Designing a minibinder against the chaperone FliS

The starting design was an 80-residue minibinder that laid its first helix along a helical surface of the flagellar secretion chaperone FliS from Lautropia. None of these binders was made or tested; all structures and binding effects are predictions.

Target sequence: MFARMHRPSAAAYHAVEIESAVHHTDPHRLVEMLFDGAVTAVMKAGMALKQGNFAAKGESTSKAIRIIDEGLKASLDPSVGSISTNLGMLYDYMTQTLLQANLHNELEKYEEVERLLKDLRDAWQAIRPQVVKSPLYA

Starting binder: MKLSEEQLAELRFQLIIIRLVFKVILTNFDLSPEEEEEMRREYRREIYKVIRDFLRKNGGDEEEIKEFLDDFMRAYELPQ

Predicted structure:
């Protein structure tokens, strides 16, 4: 259950370059930004691998792992029960898979993590946060 | 029992987590037919628990929860 997510670490927000926005953005939107940042980093790592740019691949892989580990996983409330445990397991699977993809240059593993992150992001986005752009609240 | 659209979306998010766990296991392990069937039973039980706990947290009484679960689990399928 994610109704009361812990705030992600400052390092994760730095990795997605949103540190200045953290104080003014609702928690649901912040998690959404972490998902978007992780997806982008994984996509960039895969593209760098296709181009043979191994330095850029490693950099983007490390960024993705940081966002997942220090942002998404760190924001989980472990007291929520089995759903928090299951999501933590998916995050661990993703970071382990990214490490393997980076070590062995396995494009298909980058693509698998990308699909998992997109599935989670899309389901998270379907949860509608409180409306802050109401025409009646300007 | 009637859930708001936001409550339904939150529940769906939790159920997708379980589905992805199941998919990861099926994709990455060579399970015998018996092991796969046991895992399918285990994940159906997990879905039951997640829905039950969600409905309890959101004010369902035990009769409403049982009716919802009976209807939902009758139609629910895990991915191939």
């Amino acid at each position: 259950m994610f109704a009361r997510m812990h705030r992600p670490s400052a390092a994760a927000y730095h990795a997605v370059e949103i540190e200045s926005a953290v104080h003014h953005t609702d928690p649901h939107r912040l998690v959404e930004m972490l998902f978007d940042g992780a997806v982008t980093a994984v996509m960039k790592a895969g593209m760098a691998l296709k181009q043979g740019n191994f330095a850029a691949k490693g950099e983007s892989t490390s960024k993705a792992i940081r966002i997942i580990d220090e942002g998404l996983k760190a924001s989980l409330d472990p007291s929520v029960g089995s759903i928090s445990t299951n999501l933590g397991m998916l995050y661990d699977y993703m970071t382990q898979t990214l490490l393997q993809a980076n070590l062995h240059n396995e494009l298909e593993k980058y693509e698998e993590v990308e699909r998992l992150l997109k599935d989670l992001r899309d389901a998270w986005q379907a949860i509608r946060p409180q409306v802050v752009k109401s025409p009646l609240y300007a | 029992m009637k859930l708001s659209e936001e409550q339904l979306a939150e529940l769906r998010f939790q159920l997708i987590i379980i589905r992805l766990v199941f998919k990861v296991i099926l994709t990455n392990f060579d399970l015998s037919p018996e092991e796969e069937e046991e895992m399918r039973r285990e994940y159906r039980r997990e879905i039951y628990k997640v829905i039950r706990d969600f409905l309890r947290k959101n004010g369902g009484d035990e009769e409403e929860i049982k009716e919802f679960l009976d209807d939902f689990m009758r139609a629910y399928e895990l991915p191939q």

Binder residues Phe13, Ile17 and Leu20 met a largely hydrophobic strip that included target Leu87, Leu90, Leu116, Leu120 and Trp124. At one end, binder Ala9 and Glu10 rested on target Ile127; at the other, binder Asn28 hydrogen-bonded to target Tyr93. Each candidate was built on, and compared with, the best design so far, called the baseline.

The first candidate carried D53Y on the second helix, where Asp53 had no lasting target contact. With it, the modelled complex seemed more loosely bound. Tyr53 also stayed clear, but contacts elsewhere disappeared, including a hydrogen bond from binder Glu46 to target Ser82, suggesting an indirect effect.

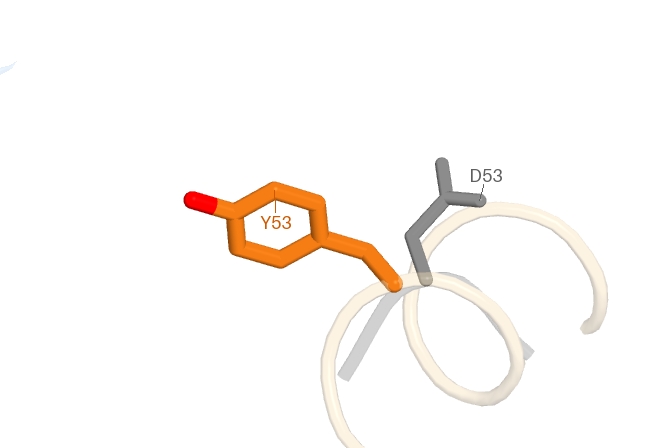
D53Y, with the old binder overlaid on the new pose, the old side chain gray and the new orange; target residues, otherwise blue, are too distant to draw. Each close-up shows one of several predicted models, with close polar atoms joined by dashes; the text follows the consensus of the predictions, so the two can differ.

I17E/L20I/V21I changed neighbours that together covered target Asn86, Leu87, Met89, Leu90, Leu116, Asp119 and Leu120. The computed outcome was strongly negative for binding, and no reliable pose emerged. Burying a glutamate beside leucine is a plausible cost, although either isoleucine could have contributed.

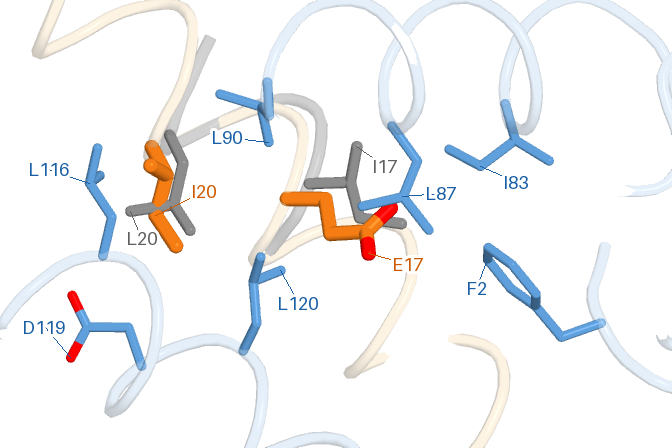
I17E and L20I, overlaid on the earlier pose, near target Leu87, Leu90 and Leu120.

Y43R replaced a second-helix tyrosine without a steady target partner. The prediction was that binding deteriorated. Arg43 found no partner either, while binder Phe13 lost target Leu120 and gained target Met1, and binder Ile18 left target Ile83. The substitution may have disturbed how the first helix sat.

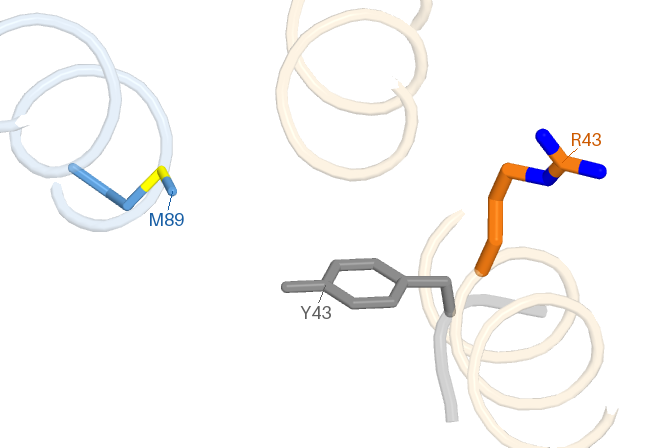
Y43R near target Met89.

I17V removed one carbon from an isoleucine lying against target Asn86 and Leu87. Against the baseline, it likely won on binding, and it was carried forward. Val17 kept both partners and added target Ile83, which binder Ile18 released. A smaller, still branched and hydrophobic side chain probably seated more easily.

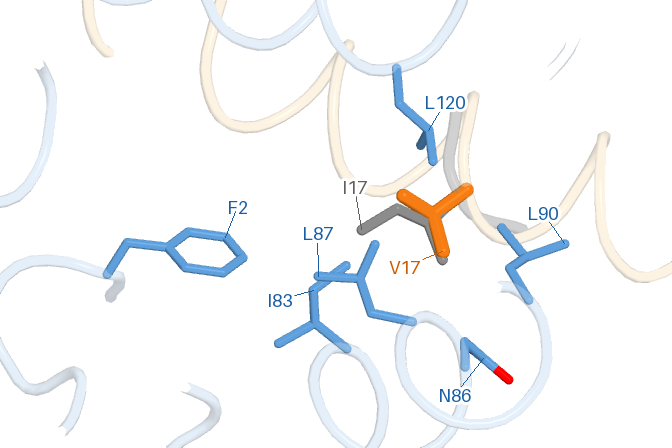
I17V among target Ile83, Asn86 and Leu87.

L20F enlarged the leucine nestled among target Leu90, Leu116 and Leu120. Predicted affinity declined sharply. Phe20 retained those partners and also reached target Asp119, so more contact did not mean a better fit. The rigid ring may have matched this hollow poorly.

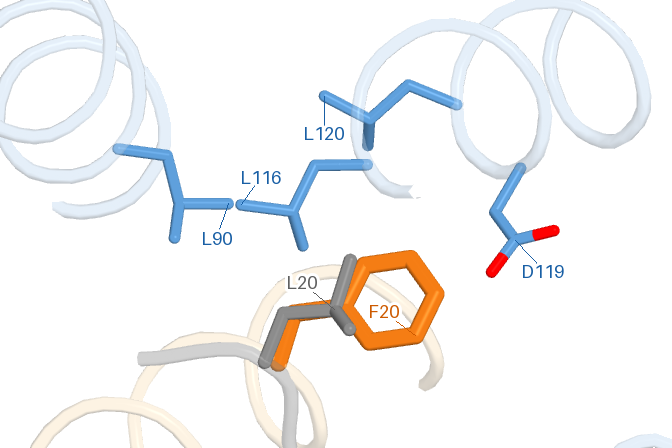
L20F with target Leu90, Leu116, Asp119 and Leu120.

Next came E6N/I16L/V21A/K49E. Glu6 had grazed target Ile127, Ile16 touched target Ala123, Val21 met target Asn86, Met89 and Leu90, and Lys49 had no regular partner. The modelled complex seemed more tightly bound, and this became the baseline. The pose shifted: Leu16 lay on target Asp119 and Leu120, Ala21 kept only target Asn86, and Asn6 brushed target Ala126 and Ile127. The helix perhaps settled better, but no single substitution could be credited.

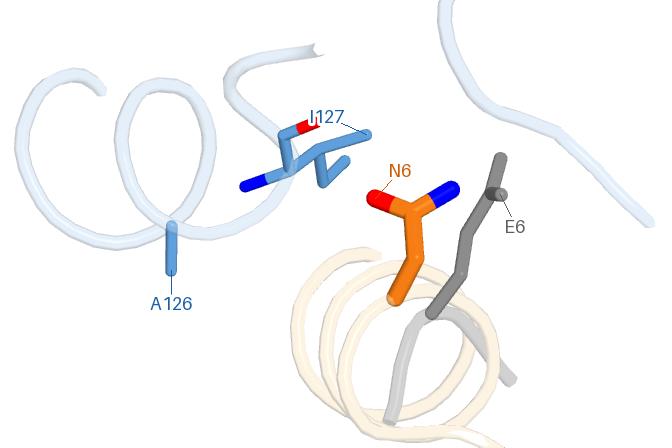
E6N beside target Ala126 and Ile127.

V17F put a ring where valine touched target Ile83, Asn86 and Leu87. The computed effect on binding was strongly negative. Phe17 reached target Leu87, Leu90 and Leu120 in a shifted pose. Binder Tyr43 gained a hydrogen bond to target Asn86, but binder Phe13 and Leu16 lost contacts, suggesting that the bulk displaced the helix.

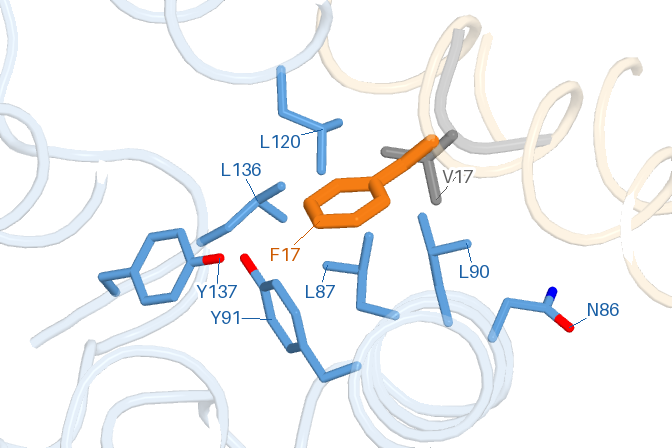
V17F among target Asn86, Leu87, Leu90 and Leu120.

E36K/E46Q/D53Y altered second-helix residues that had no persistent target contacts in the baseline. Binding was predicted to improve, and all three were kept. Gln46 hydrogen-bonded to target Asn86, while binder Ala21 gained target Leu90 and binder Phe13 lost target Leu87. The amide pairing or the reduced negative charge may have helped. D53Y had been unfavorable alone in the starting design, so its inclusion here did not establish a benefit.

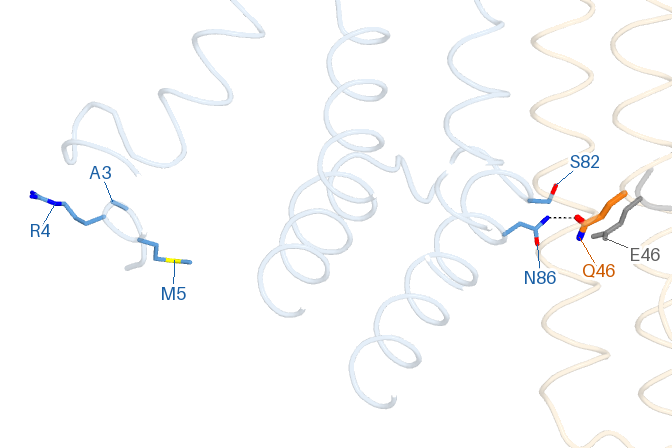
E46Q near target Ser82 and Asn86.

In Q14L/A21S/V24I, the old glutamine touched target Ile83, the alanine target Asn86 and Leu90, and the valine target Met89 and Tyr93. This candidate likely lost to the baseline on binding. Leu14 moved to target Phe2, Ser21 hydrogen-bonded to the backbone of target Asn86, and Ile24 exchanged target Met89 for Leu90. Binder Asn28 lost its hydrogen bond to target Tyr93, possibly offsetting the new one.

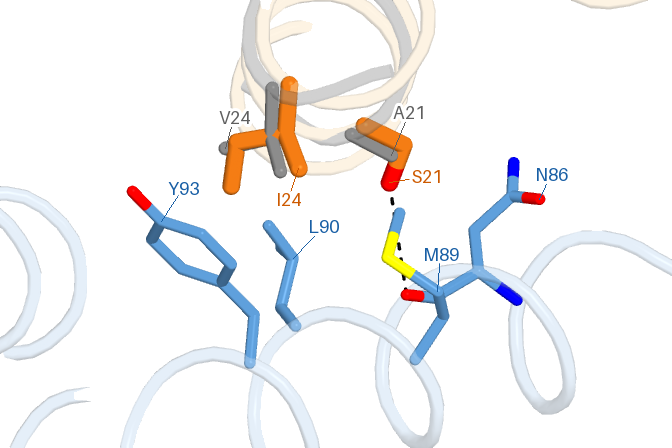
A21S and V24I with target Asn86, Met89, Leu90 and Tyr93.

L20K introduced a charge where leucine met target Leu90, Leu116 and Leu120. Expected affinity declined. Lys20 formed a salt bridge with target Asp119 but gave up target Leu120. The ion pair apparently could not repay the lost hydrophobic packing.

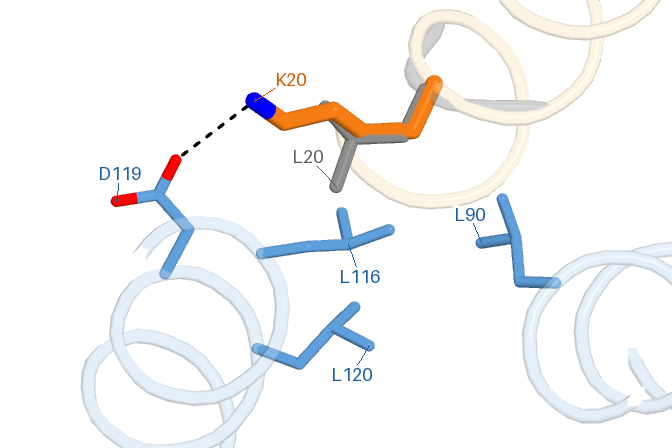
L20K with target Leu90, Leu116, Asp119 and Leu120.

A9Q/I18S/V24T replaced an alanine on target Ala126 and Ile127, an isoleucine skimming target Asn86, and a valine on target Met89 and Tyr93. The modelled complex seemed much more loosely bound. The new residues kept those partners, although binder Leu16 lost target Asp119. Contacts explained little; added polarity against nonpolar surfaces was a possible cause.

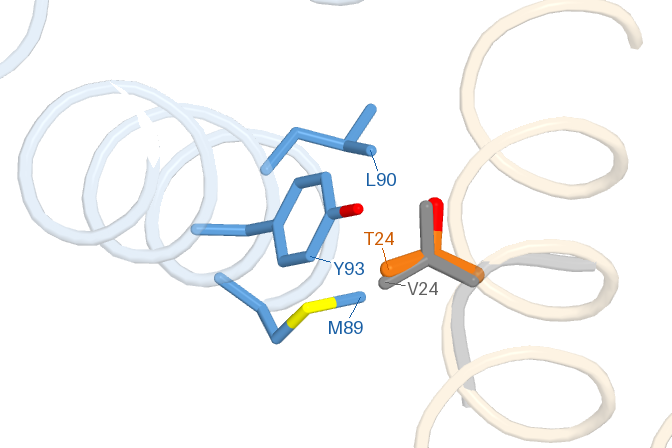
V24T beside target Met89, Leu90 and Tyr93.

L55I exchanged a second-helix leucine that did not engage the target. The computed outcome was essentially flat for binding, and the baseline stayed. Ile55 also remained outside the interface, where so conservative a change presumably mattered little.

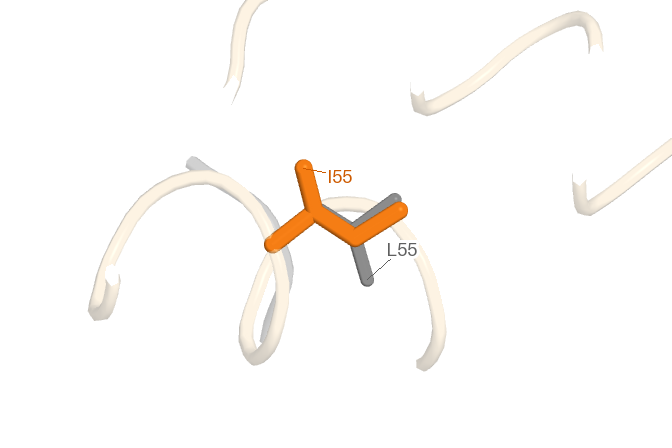
L55I, with no target residue near enough to draw.

E10L/L16F/L20S/A21I spanned the first helix, from Glu10 on target Ile127, through Leu16 and Leu20 around target Leu120, to Ala21 on target Asn86 and Leu90. Predicted binding deteriorated greatly, and the binder could not be placed with confidence. A small polar serine facing the target's leucines was a reasonable suspect, though not an isolated one.

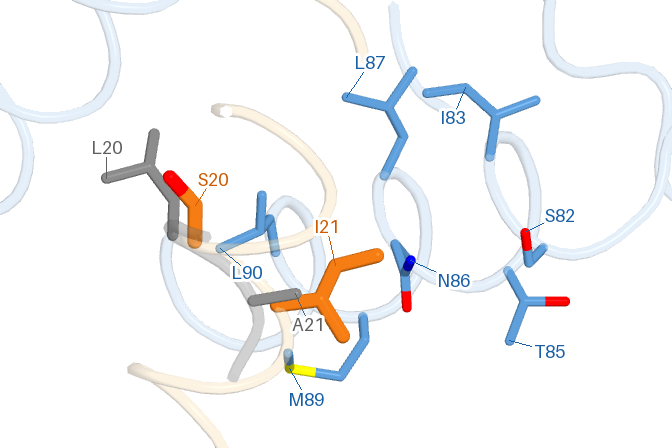
L20S and A21I, overlaid on the earlier pose, near target Asn86, Met89 and Leu90.

A9G/E10P/Q14M/A21F changed Ala9 and Glu10 by target Ile127, Gln14 on target Ile83, and Ala21 on target Asn86 and Leu90. It likely lost on binding by a wide margin. Gly9 only grazed target Ile127, and Phe21 took up target Met89 as binder Val24 and Ile25 lost it. The ring may have crowded its neighbours, while glycine and proline both tend to destabilize helices.

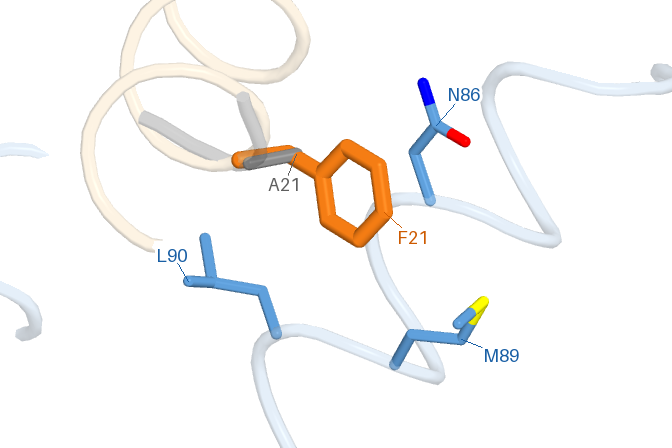
A21F with target Asn86, Met89 and Leu90.

E10R/L16F/L20A replaced the glutamate on target Ile127, the leucine on target Asp119 and Leu120, and the leucine on target Leu90, Leu116 and Leu120. Predicted affinity fell steeply. Arg10 added contact with target Phe2 and a hydrogen bond to the backbone of target Tyr137, and Phe16 kept the old partners. Ala20, however, reached only target Leu90, probably leaving the hollow underfilled.

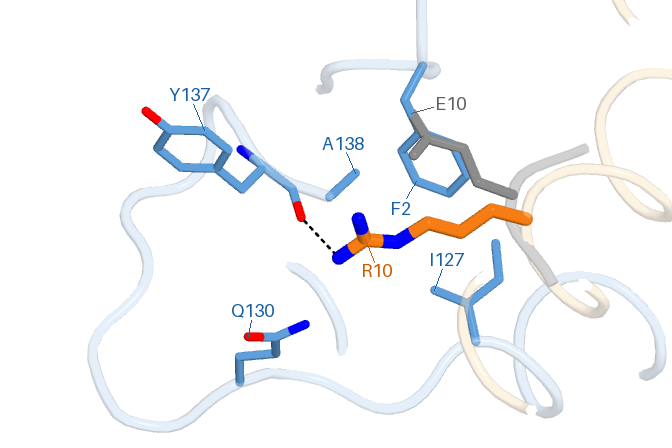
E10R near target Phe2, Ile127 and Tyr137.

A9L/L20I/I25V/Q46L changed Ala9 on target Ala126 and Ile127, Leu20 in the target's leucine cluster, Ile25 on target Met89, and Gln46, hydrogen-bonded to target Asn86. The modelled complex seemed far more loosely bound, with no dependable pose. A leucine side chain cannot make that hydrogen bond, and isoleucine's branching may have fitted position 20 poorly, but the causes could not be separated.

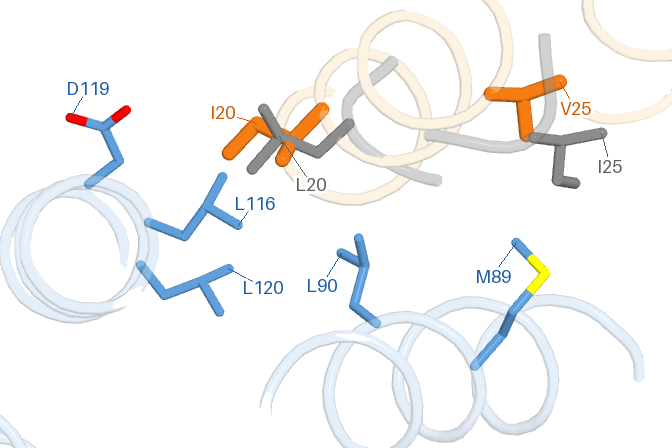
L20I and I25V, overlaid on the earlier pose, near target Met89, Leu90 and Leu120.

The best design overall carried E6N/I16L/I17V/V21A/E36K/E46Q/K49E/D53Y. It was predicted to bind far better than the start, with a confidently modelled interface.

Final binder: MKLSENQLAELRFQLLVIRLAFKVILTNFDLSPEEKEEMRREYRRQIYEVIRYFLRKNGGDEEEIKEFLDDFMRAYELPQ

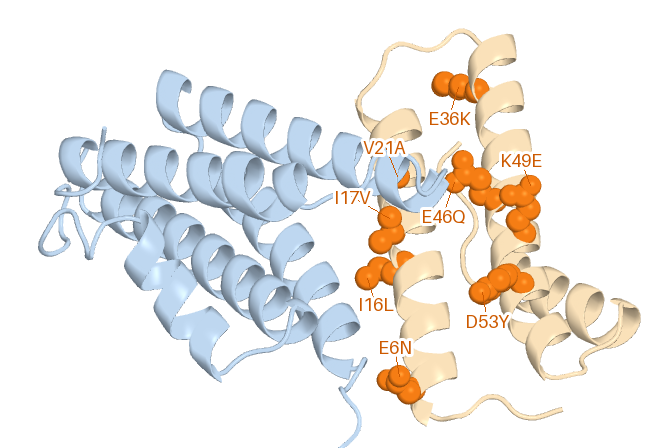
The final complex, with the target pale blue, the binder pale orange and the substituted side chains as orange spheres.

The predictions favored a helix presenting a closely fitted hydrophobic face to FliS. Binder Phe13 covered target Ala123, Trp124 and Ile127, binder Leu16 lay over target Asp119 and Leu120, and binder Val24 and Ile25 shared target Met89. The clearest preferences, from single substitutions, were valine over isoleucine or phenylalanine at binder position 17, and leucine over phenylalanine or lysine at 20. Alanine at 9 and 21 was supported only by combined changes.

Around that face, the favored design used amides for hydrogen bonds: binder Asn6 to the backbone of target Arg128, binder Asn28 to target Tyr93, and binder Gln46 to target Asn86. The predictions argued against aromatic bulk at 17 and 20 and charge at 20. Less directly, they also discouraged enlarging 21, shrinking 20, making the hydrophobic face more polar, and putting helix breakers in the first helix.